Designing a nanobody against a Mesorhizobium 4'-phosphopantetheinyl transferase family protein

The target, from an unclassified Mesorhizobium: MTKETADPNRIDLWYARLEDFTEEEQAACLRLSSPLERQRYEAFKSRDAGLQYLAGRGLVRTTLSRYRNIAPQDWRFLANRNERPFLDPELGVANLHFNLSHTRGLVACVVGAIEEIGVDVERRDRDAGLDELAPVVLAPVEKERFAKLPRDLQPEFFFAHWTLKEAYVKARGMGLSLPVQEICLDIASSPPTMSFAGAIDDDPARWRLWTLRPTVEHIVGVAAAPAGGQLSLNARQTRVINRD

The starting nanobody, numbered sequentially rather than by an antibody scheme: EVQLLESGGGLVQPGGSLRLSCAASGRTSGLPGTGWFRQAPGKGREFVATINTVYGFTYYGDSVKGRFTISRDNSKNTAYLQMNSLRAEDTAVYYCAASQGWNGFGSDESEYQYWGQGTQVTVSS

The two are predicted to dock like this:
Amino acid sequence: MTKETADPNRIDLWYARLEDFTEEEQAACLRLSSPLERQRYEAFKSRDAGLQYLAGRGLVRTTLSRYRNIAPQDWRFLANRNERPFLDPELGVANLHFNLSHTRGLVACVVGAIEEIGVDVERRDRDAGLDELAPVVLAPVEKERFAKLPRDLQPEFFFAHWTLKEAYVKARGMGLSLPVQEICLDIASSPPTMSFAGAIDDDPARWRLWTLRPTVEHIVGVAAAPAGGQLSLNARQTRVINRD
Amino acid sequence: EVQLLESGGGLVQPGGSLRLSCAASGRTSGLPGTGWFRQAPGKGREFVATINTVYGFTYYGDSVKGRFTISRDNSKNTAYLQMNSLRAEDTAVYYCAASQGWNGFGSDESEYQYWGQGTQVTVSS
């Protein structure tokens, strides 16, 4: 099997639809999982949350094995202070980084040689309390644009902004302290761009952003900060368990 | 390794008040989102309230808005649900739920990775 390249000029987005996640694949994911992952899976009260967790962990394990000669069950992860998994440094794997996101119906993993990468997936119909949430997430100019939209278009606008902001925050690894209202996005440009309204200690020009709509229900935001030069995103649909 | 323990349930008359607590223990750093859900006998689980301390907002299900208040004491790793003006239809087992990530909140149960065992609230004369 030909291995994927962790090219510093490309990142790969792998996504899987949960409607395609069969009972056979679920059983295979359980066999690939660590004892801790199985314990966490068994603790979920929501069947859907459990399936998202299982598919997400399985997708990461099978996807990373496309890049290195390590069997899916042999990957080891630590968690950062925001409980996001990263590769155990004792594996000695260099120049391979990932970020995972999942929601109802979709799991996604971004992989590359770039340490600062992030992904966020959301449903357009997520009931998150947008009237309460938008004022604390959107930058002032974004709030003005949001308020002018018809009610039925507000979720799409909000989640297009939300997913990019979340992808950026994940990629930065700063967690709970990053003020998302100070991130200003231009989602009408292609590719999307960002600027900072406040005291974010970062250069927005070093970032590359992508918005994808892999299904009618889902929006995906991706953020990456390459060391320099051009960066491409290769988006691919896969199964959680790759048979071939 | 994160454990949630609900307390404060019990029997109360209509119009009365109760305060539920949800204490988190274990690896609890960075549990910014907390939700309360309830399940009445023979019914599906219903969203009650969510709080997210990263974004500083609260959101309530329509049936409890104006009567219930969710809050959190981060120094104690404890969330609270103040329930006022209780009605017979509030009778249920109440579950506390917590998100691992800062973006976990809202009415969808799948946003919450950790769940308590539940505490019974009975509103009856």
């Amino acid at each position: 099997m030909t291995k994927e390249t962790a090219d510093p000029n490309r990142i790969d987005l792998w996504y899987a639809r949960l409607e395609d996640f069969t009972e056979e694949e679920q059983a295979a994911c359980l066999r690939l999982s660590s004892p801790l992952e199985r314990q966490r899976y068994e603790a979920f009260k929501s069947r859907d949350a459990g399936l998202q967790y299982l598919a997400g962990r399985g997708l990461v394990r099978t996807t990373l094995s496309r890049y290195r000669n390590i069997a899916p069950q042999d990957w080891r992860f630590l968690a950062n202070r925001n409980e996001r998994p990263f590769l155990d440094p004792e594996l000695g794997v260099a120049n391979l980084h990932f970020n995972l996101s999942h929601t109802r119906g979709l799991v996604a993993c971004v992989v590359g040689a770039i340490e600062e990468i992030g992904v966020d997936v959301e449903r357009r119909d997520r009931d998150a309390g947008l009237d309460e949430l938008a004022p604390v997430v959107l930058a002032p100019v974004e709030k003005e644009r949001f308020a002018k939209l018809p009610r039925d278009l507000q979720p799409e606008f909000f989640f297009a902004h939300w997913t990019l902001k979340e992808a950026y925050v994940k990629a930065r690894g700063m967690g709970l302290s990053l003020p998302v209202q100070e991130i200003c996005l231009d989602i009408a440009s292609s590719p999307p761009t960002m600027s900072f309204a406040g005291a974010i200690d970062d250069d927005p020009a070093r970032w590359r952003l992508w918005t994808l709509r892999p299904t009618v229900e889902h929006i995906v935001g991706v953020a990456a900060a390459p060391a320099g030069g051009q960066l491409s995103l290769n988006a691919r649909q896969t199964r959680v368990i790759n048979r071939d | 390794e994160v454990q949630l323990l609900e307390s404060g349930g019990g029997l109360v008359q209509p119009g009365g008040s109760l305060r539920l607590s949800c204490a988190a223990s274990g690896r609890t750093s960075g549990l910014p989102g907390t939700g309360w859900f309830r399940q009445a006998p023979g019914k599906g689980r219903e969203f009650v309230a969510t709080i997210n301390t990263v974004y500083g907002f609260t959101y309530y299900g329509d049936s409890v808005k104006g009567r219930f208040t969710i809050s959190r004491d981060n120094s104690k790793n404890t969330a609270y649900l103040q329930m006022n003006s209780l009605r017979a239809e509030d009778t249920a087992v109440y579950y506390c739920a917590a998100s691992q990530g800062w973006n976990g909140f809202g009415s969808d149960e799948s946003e919450y990775q950790y769940w308590g065992q539940g505490t019974q609230v009975t509103v009856s004369s």

All structures and all effects of sequence changes here are computed, not measured.

1. What would you expect G104P+F105G, in CDR3, to do to binding? The model predicts a large weakening. The binder's Phe105 lies against target Arg126, Ala128, Leu133 and Trp162, with a backbone hydrogen bond to Arg126. Glycine loses that bond and nearly all the packing. Pro104 reaches three of those residues, but apparently cannot replace the aromatic ring. The starting design remains the incumbent.

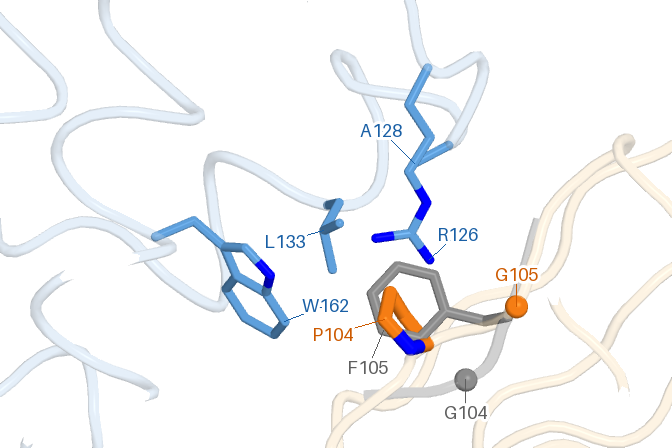
F105G and G104P near target Arg126, Ala128, Leu133 and Trp162, with old side chains gray, new ones orange and target residues blue. Each close-up shows one of several predicted models, with close polar atoms joined by dashes; the text goes by what most predictions agree on, which may be fewer bonds.

2. Compare G104P+G106A+S110D, all in CDR3, with the incumbent: which binds more tightly? The incumbent, by a wide predicted margin. The binder's Asp110 gains a salt bridge to target Arg104 and a hydrogen bond to Ser46, though it sits near the like charge of Asp48. Pro104 meets target Leu133 and Trp162, Ala106 has no lasting contact, and the binder's Tyr59 lets go of target Asp127. Replacing two flexible glycines may distort the loop.

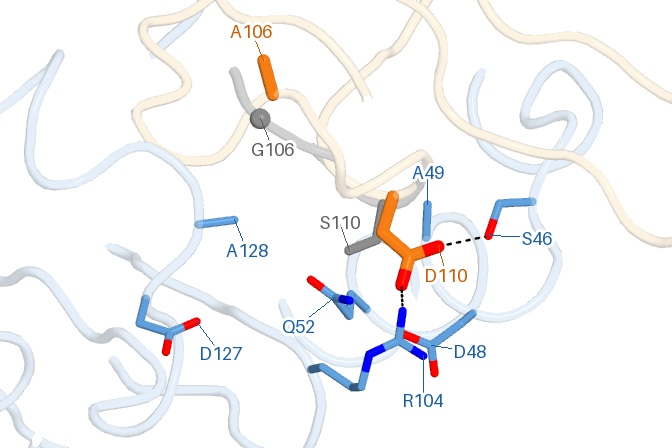
S110D and G106A, with target Ser46, Asp48, Arg104 and Asp127.

3. Is G56W+D108Y good or bad for binding? Very bad, the prediction says. Trp56 in CDR2 finds no stable partner for its bulk. In CDR3, Tyr108 rests against target Arg126 but gives up the aspartate's salt bridge to target Arg104. The binder's Tyr59 again leaves target Asp127. Losing these polar links plausibly outweighs the new packing.

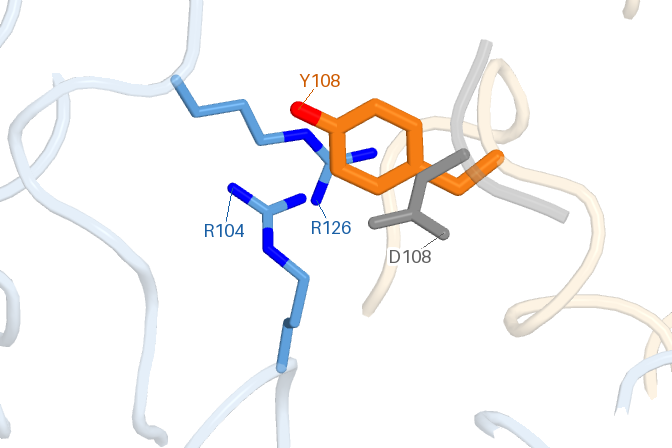
D108Y, with target Arg104 and Arg126.

4. Does F57E+T58I+E111G improve, impair or maintain binding? It likely impairs it severely, and the model cannot place the variant reliably. In the incumbent, CDR2's Phe57 covers target Glu132 and Leu133, Thr58 just grazes Glu132, and CDR3's Glu111 pairs with target Arg126. The edits would put an acid beside an acid and remove a salt bridge, either of which could be costly.

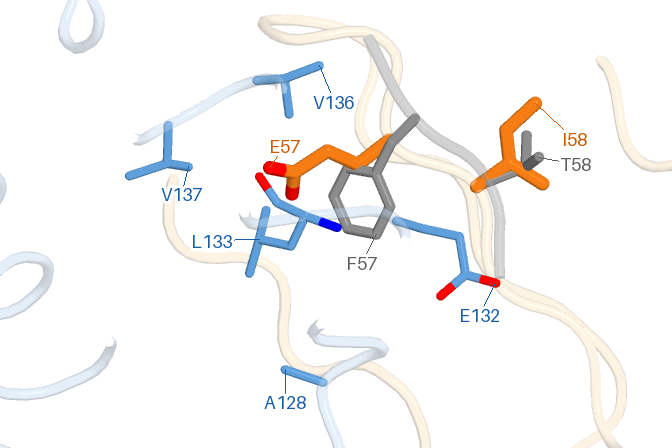
F57E and T58I laid onto the earlier design's pose, with target Glu132, Leu133 and Val136.

5. Does P32D+Y55R+E109N give better affinity than the incumbent has? No, predicted affinity is about equal. In CDR2, Tyr55 touches target Trp162 and Val180 and hydrogen-bonds to Glu166. Arginine keeps the Trp162 contact and makes a salt bridge to Glu166, perhaps an even trade. Positions 32 in CDR1 and 109 in CDR3 have little contact before or after. The incumbent stays.

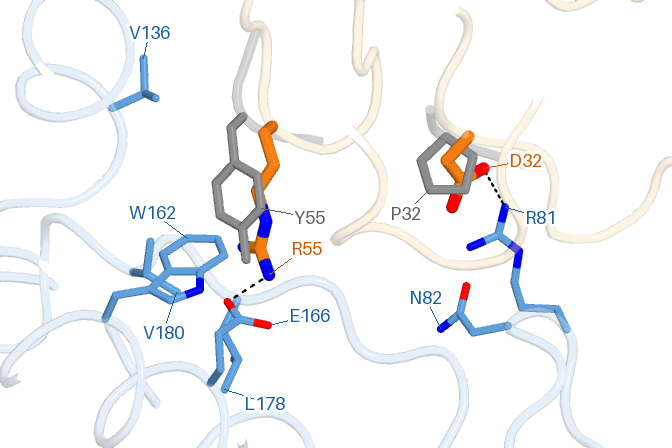
Y55R and P32D, with target Asn82, Trp162, Glu166 and Val180.

6. What should F57Q+Y59L, in CDR2, do to binding strength? Probably weaken it greatly, and no dependable pose emerges. The incumbent's Tyr59 lies along target Asp127, Ala128, Gly129 and Glu132 and hydrogen-bonds to Asp127, a bond leucine's side chain cannot make. With Phe57 also gone, the binder loses both rings facing this stretch of the target.

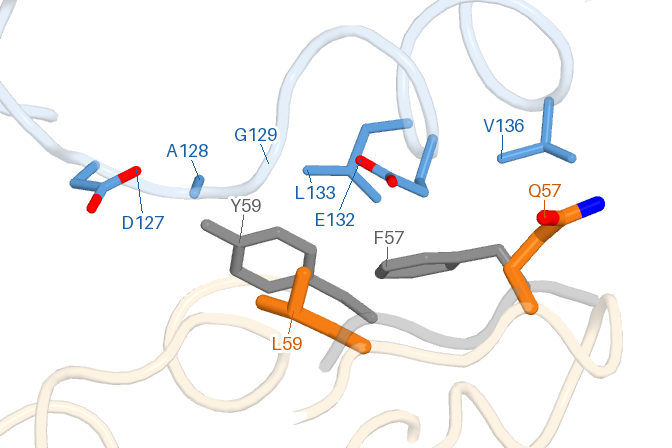
Y59L and F57Q, with target Asp127, Ala128, Glu132 and Leu133.

7. Which binds more tightly, G30D+F105R or the incumbent? The model favors the incumbent. CDR1's Asp30 only brushes the target. CDR3's Arg105 forms a salt bridge with target Glu122 and still touches Trp162, but abandons Arg126, Ala128 and Leu133. The binder's Tyr59 also loses target Asp127. Together with trial 1, this suggests that the site prefers a large nonpolar side chain.

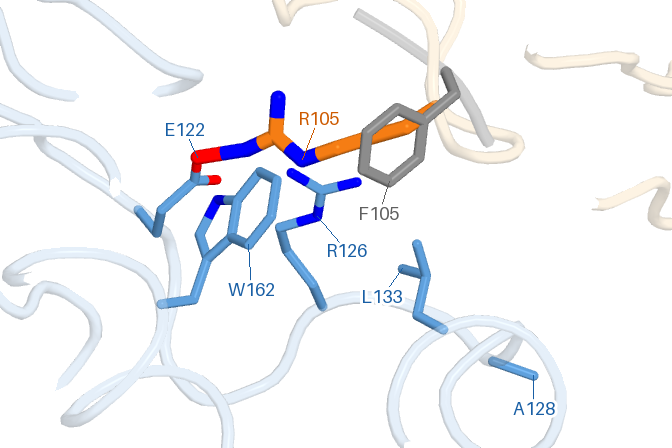
F105R, with target Glu122, Arg126, Leu133 and Trp162.

8. Good or bad for binding: W102F+S110Y, in CDR3? Predicted to be very bad, with the variant's placement uncertain. The incumbent's Trp102 nestles among target Asn82, Arg84, Glu166, Val169, Lys170, Gly175 and Leu176, and hydrogen-bonds to Glu166. Phenylalanine is smaller and has no ring NH to donate. Tyr110 might also crowd target Asp48 and Ala49, where serine fits, so the blame cannot be divided.

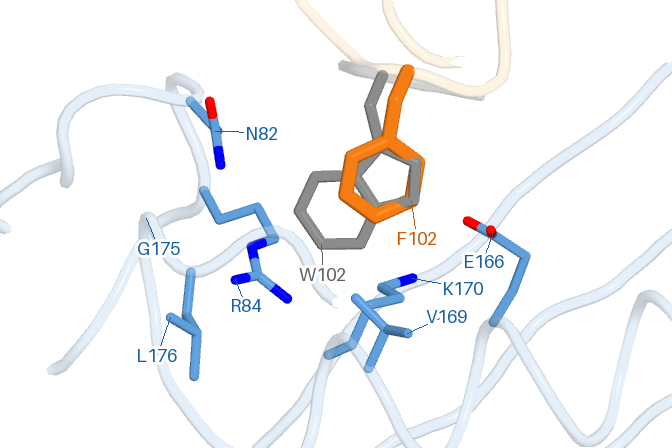
W102F, with target Arg84, Glu166, Val169 and Leu176.

9. Estimate whether N103S+Q113D, in CDR3, improves, impairs or maintains binding. It likely improves it. The binder's Ser103 keeps the asparagine's backbone hydrogen bond to target Arg126 and its contact with Trp162, but drops a hydrogen bond to Asp120. Asp113 only skims target Arg40 and Phe44, whereas glutamine leans on Phe44. These contacts do not explain the gain. The variant becomes the incumbent, carrying both edits forward.

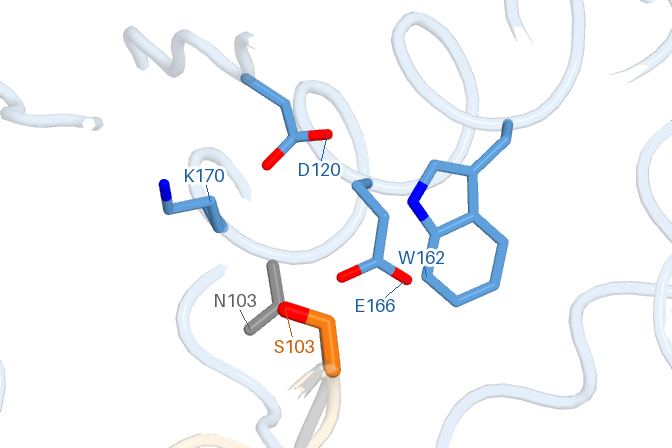
N103S, with target Asp120, Trp162, Glu166 and Lys170.

10. Does G101K+E111D, in CDR3, give better affinity than the new incumbent has? No, the computed affinity is poorer. The binder's Lys101 adds a long, charged side chain for only a faint contact with target His102. Asp111 retains the salt bridge to target Arg126 but loses the glutamate's packing against it, perhaps because it is shorter.

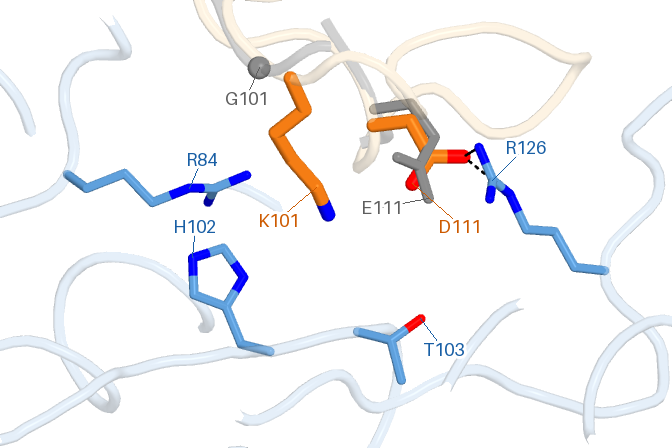
E111D and G101K, with target His102 and Arg126.

11. What do you expect from G104P+D108E, in CDR3? Probably weaker binding. The binder's Glu108 pairs with both Arg104 and Arg126 of the target, and Pro104 touches target Trp162. However, the binder's Ser103 loses its backbone hydrogen bond to target Arg126, and Tyr59 loses target Asp127. Trial 2 shows the same losses, hinting that proline disturbs the loop's fit.

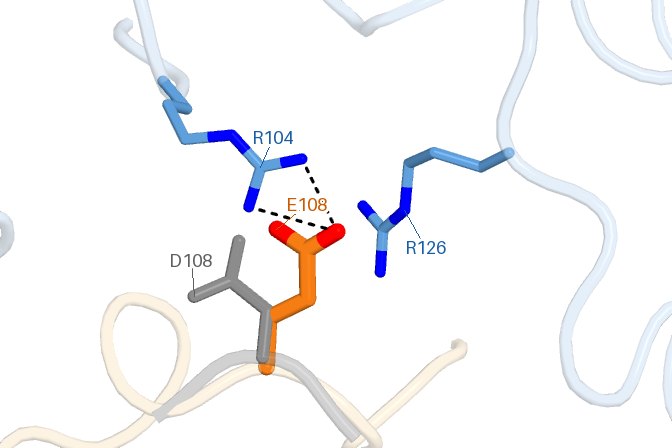
D108E, with target Arg104 and Arg126.

12. Set P32R+G101K+G104P beside the incumbent: which holds the target more tightly? The incumbent is predicted to. CDR1's Arg32 gains a hydrogen bond to target Asn82. In CDR3, Lys101 grazes target His102, and Pro104 meets Leu133 and Trp162. Meanwhile, the binder's Tyr59 parts from target Asp127, and its framework Lys65 from target Glu132. The new contacts seem not to repay those lost.

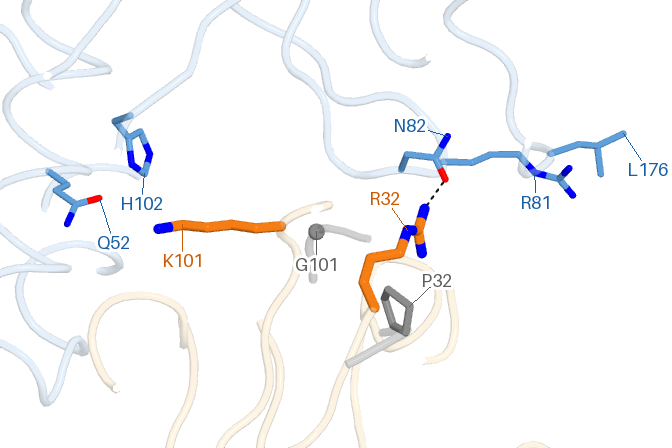
P32R and G101K, with target Asn82 and His102.

13. Is R27G+S110T+D113L good or bad for binding? Bad, according to the model. CDR1's Arg27 has a salt bridge to target Glu83 in the incumbent, and glycine removes it. In CDR3, Thr110 preserves serine's contacts with target Asp48, Ala49 and Gln52, while Leu113 settles against target Phe44. The missing salt bridge is the most visible cost, though not a proven cause.

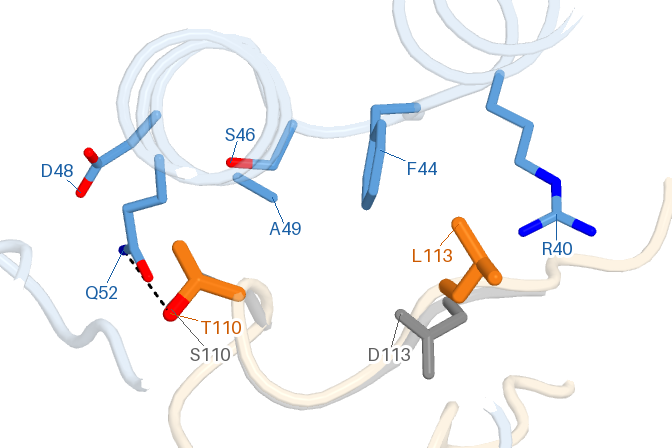
S110T and D113L, with target Phe44, Asp48, Ala49 and Gln52.

14. Will Y55R+E111D improve, impair or maintain binding? It is expected to impair it. Unlike in trial 5, CDR2's Arg55 makes no salt bridge to target Glu166, and of tyrosine's partners it keeps only Val180. CDR3's Asp111 again holds its salt bridge to target Arg126 without the packing. An unpaired charge and a shortened side chain could both contribute.

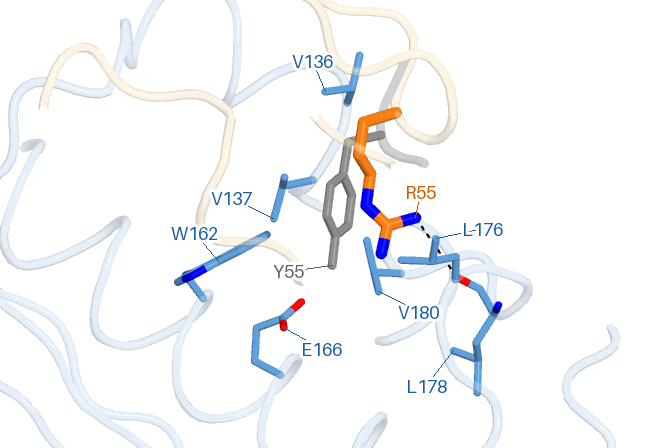
Y55R, with target Trp162, Glu166 and Val180.

15. Does S107D+D108Y, in CDR3, beat the incumbent's affinity? No, predicted affinity is far poorer. The binder's Ser107 grips target Asp127 through backbone and side-chain hydrogen bonds. Asp107 loses these, perhaps repelled by the like charge, and pairs with target Arg126 instead. Tyr108 touches target Arg104 but cannot form a salt bridge. The whole pose shifts, and the binder's Tyr59 leaves target Asp127.

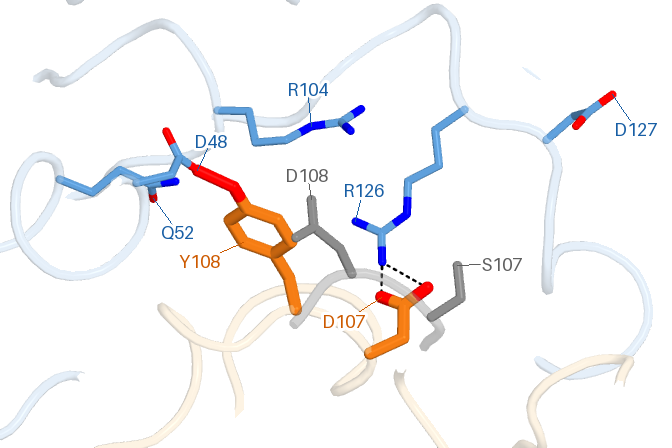
D108Y and S107D, with target Arg104, Arg126 and Asp127.

16. What would Y55L+F57Y+S110D do to binding? Probably strengthen it. In CDR2, Tyr57 keeps the ring against target Glu132 and Leu133 and adds a hydrogen bond to Ala128's backbone. Leu55 gives up the bond to target Glu166 and lightly touches a nonpolar patch, while the binder's Trp102 gains target Trp162 and Val180. CDR3's Asp110 keeps serine's contacts and adds a salt bridge to target Arg104. The added polar links may explain the gain, although S110D also appears in trial 2's losing combination. All three edits pass into the new incumbent.

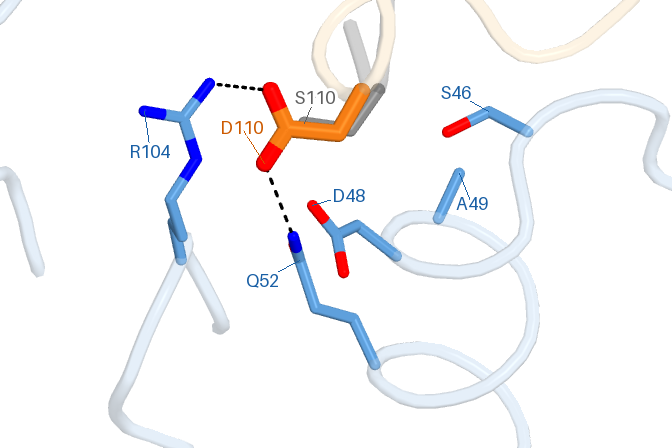
S110D, with target Asp48, Ala49, Gln52 and Arg104.

17. Which is the tighter binder, Q100R+G101K or the incumbent? The incumbent, by a large computed margin. In CDR3, Arg100 turns glutamine's contact with target Glu83 into a salt bridge, and Lys101 brushes target His102 and Glu122. But the binder's Tyr57 loses its bond to target Ala128, and Tyr59 loses target Asp127. The bulkier pair may unseat the binder enough to disturb CDR2.

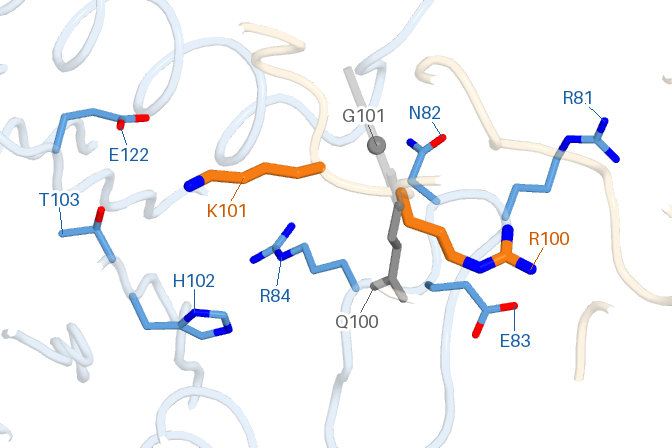
Q100R and G101K, with target Glu83, His102 and Glu122.

The best design overall comes from trial 16 and carries Y55L+F57Y+N103S+S110D+Q113D. It is predicted to bind better than the start, with a confidently modelled interface.

Its sequence: EVQLLESGGGLVQPGGSLRLSCAASGRTSGLPGTGWFRQAPGKGREFVATINTVLGYTYYGDSVKGRFTISRDNSKNTAYLQMNSLRAEDTAVYYCAASQGWSGFGSDEDEYDYWGQGTQVTVSS

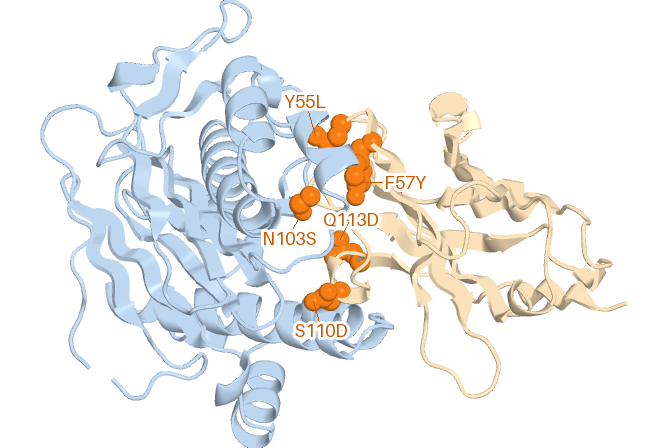
The final complex, with the target pale blue, the binder pale orange and side chains that differ from the start as orange spheres.

What does this target want from a binder? Every trial combines edits, so preferences at single positions are inferences. The predictions favor aromatic anchors on the binder: Trp102 among target Trp162, Glu166, Val169 and Leu176, Phe105 against target Leu133 and Trp162, and Tyr57 and Tyr59 along the target stretch from Asp127 to Leu133. Target Asp127 looks central. The binder's Tyr59 and Ser107 both hydrogen-bond to it, and every variant seen to lose the Tyr59 bond fares worse.

Around these anchors, the predictions favor binder acids facing target arginines: Asp108 and Asp110 toward Arg104, and the longer Glu111 toward Arg126. The binder's Arg27 supplies the opposite charge for target Glu83. Ser103, Leu55 and Asp113 belong to favored combinations, though their own contributions are unclear.

The predictions argue against shrinking or charging the anchors, replacing the binder's Asp108 with tyrosine, or putting an acid at its position 107. They also favor keeping binder glycines 101 and 104, since every variant with lysine at the first or proline at the second does worse. A new salt bridge seems a poor bargain when it comes at the cost of the hold on target Asp127.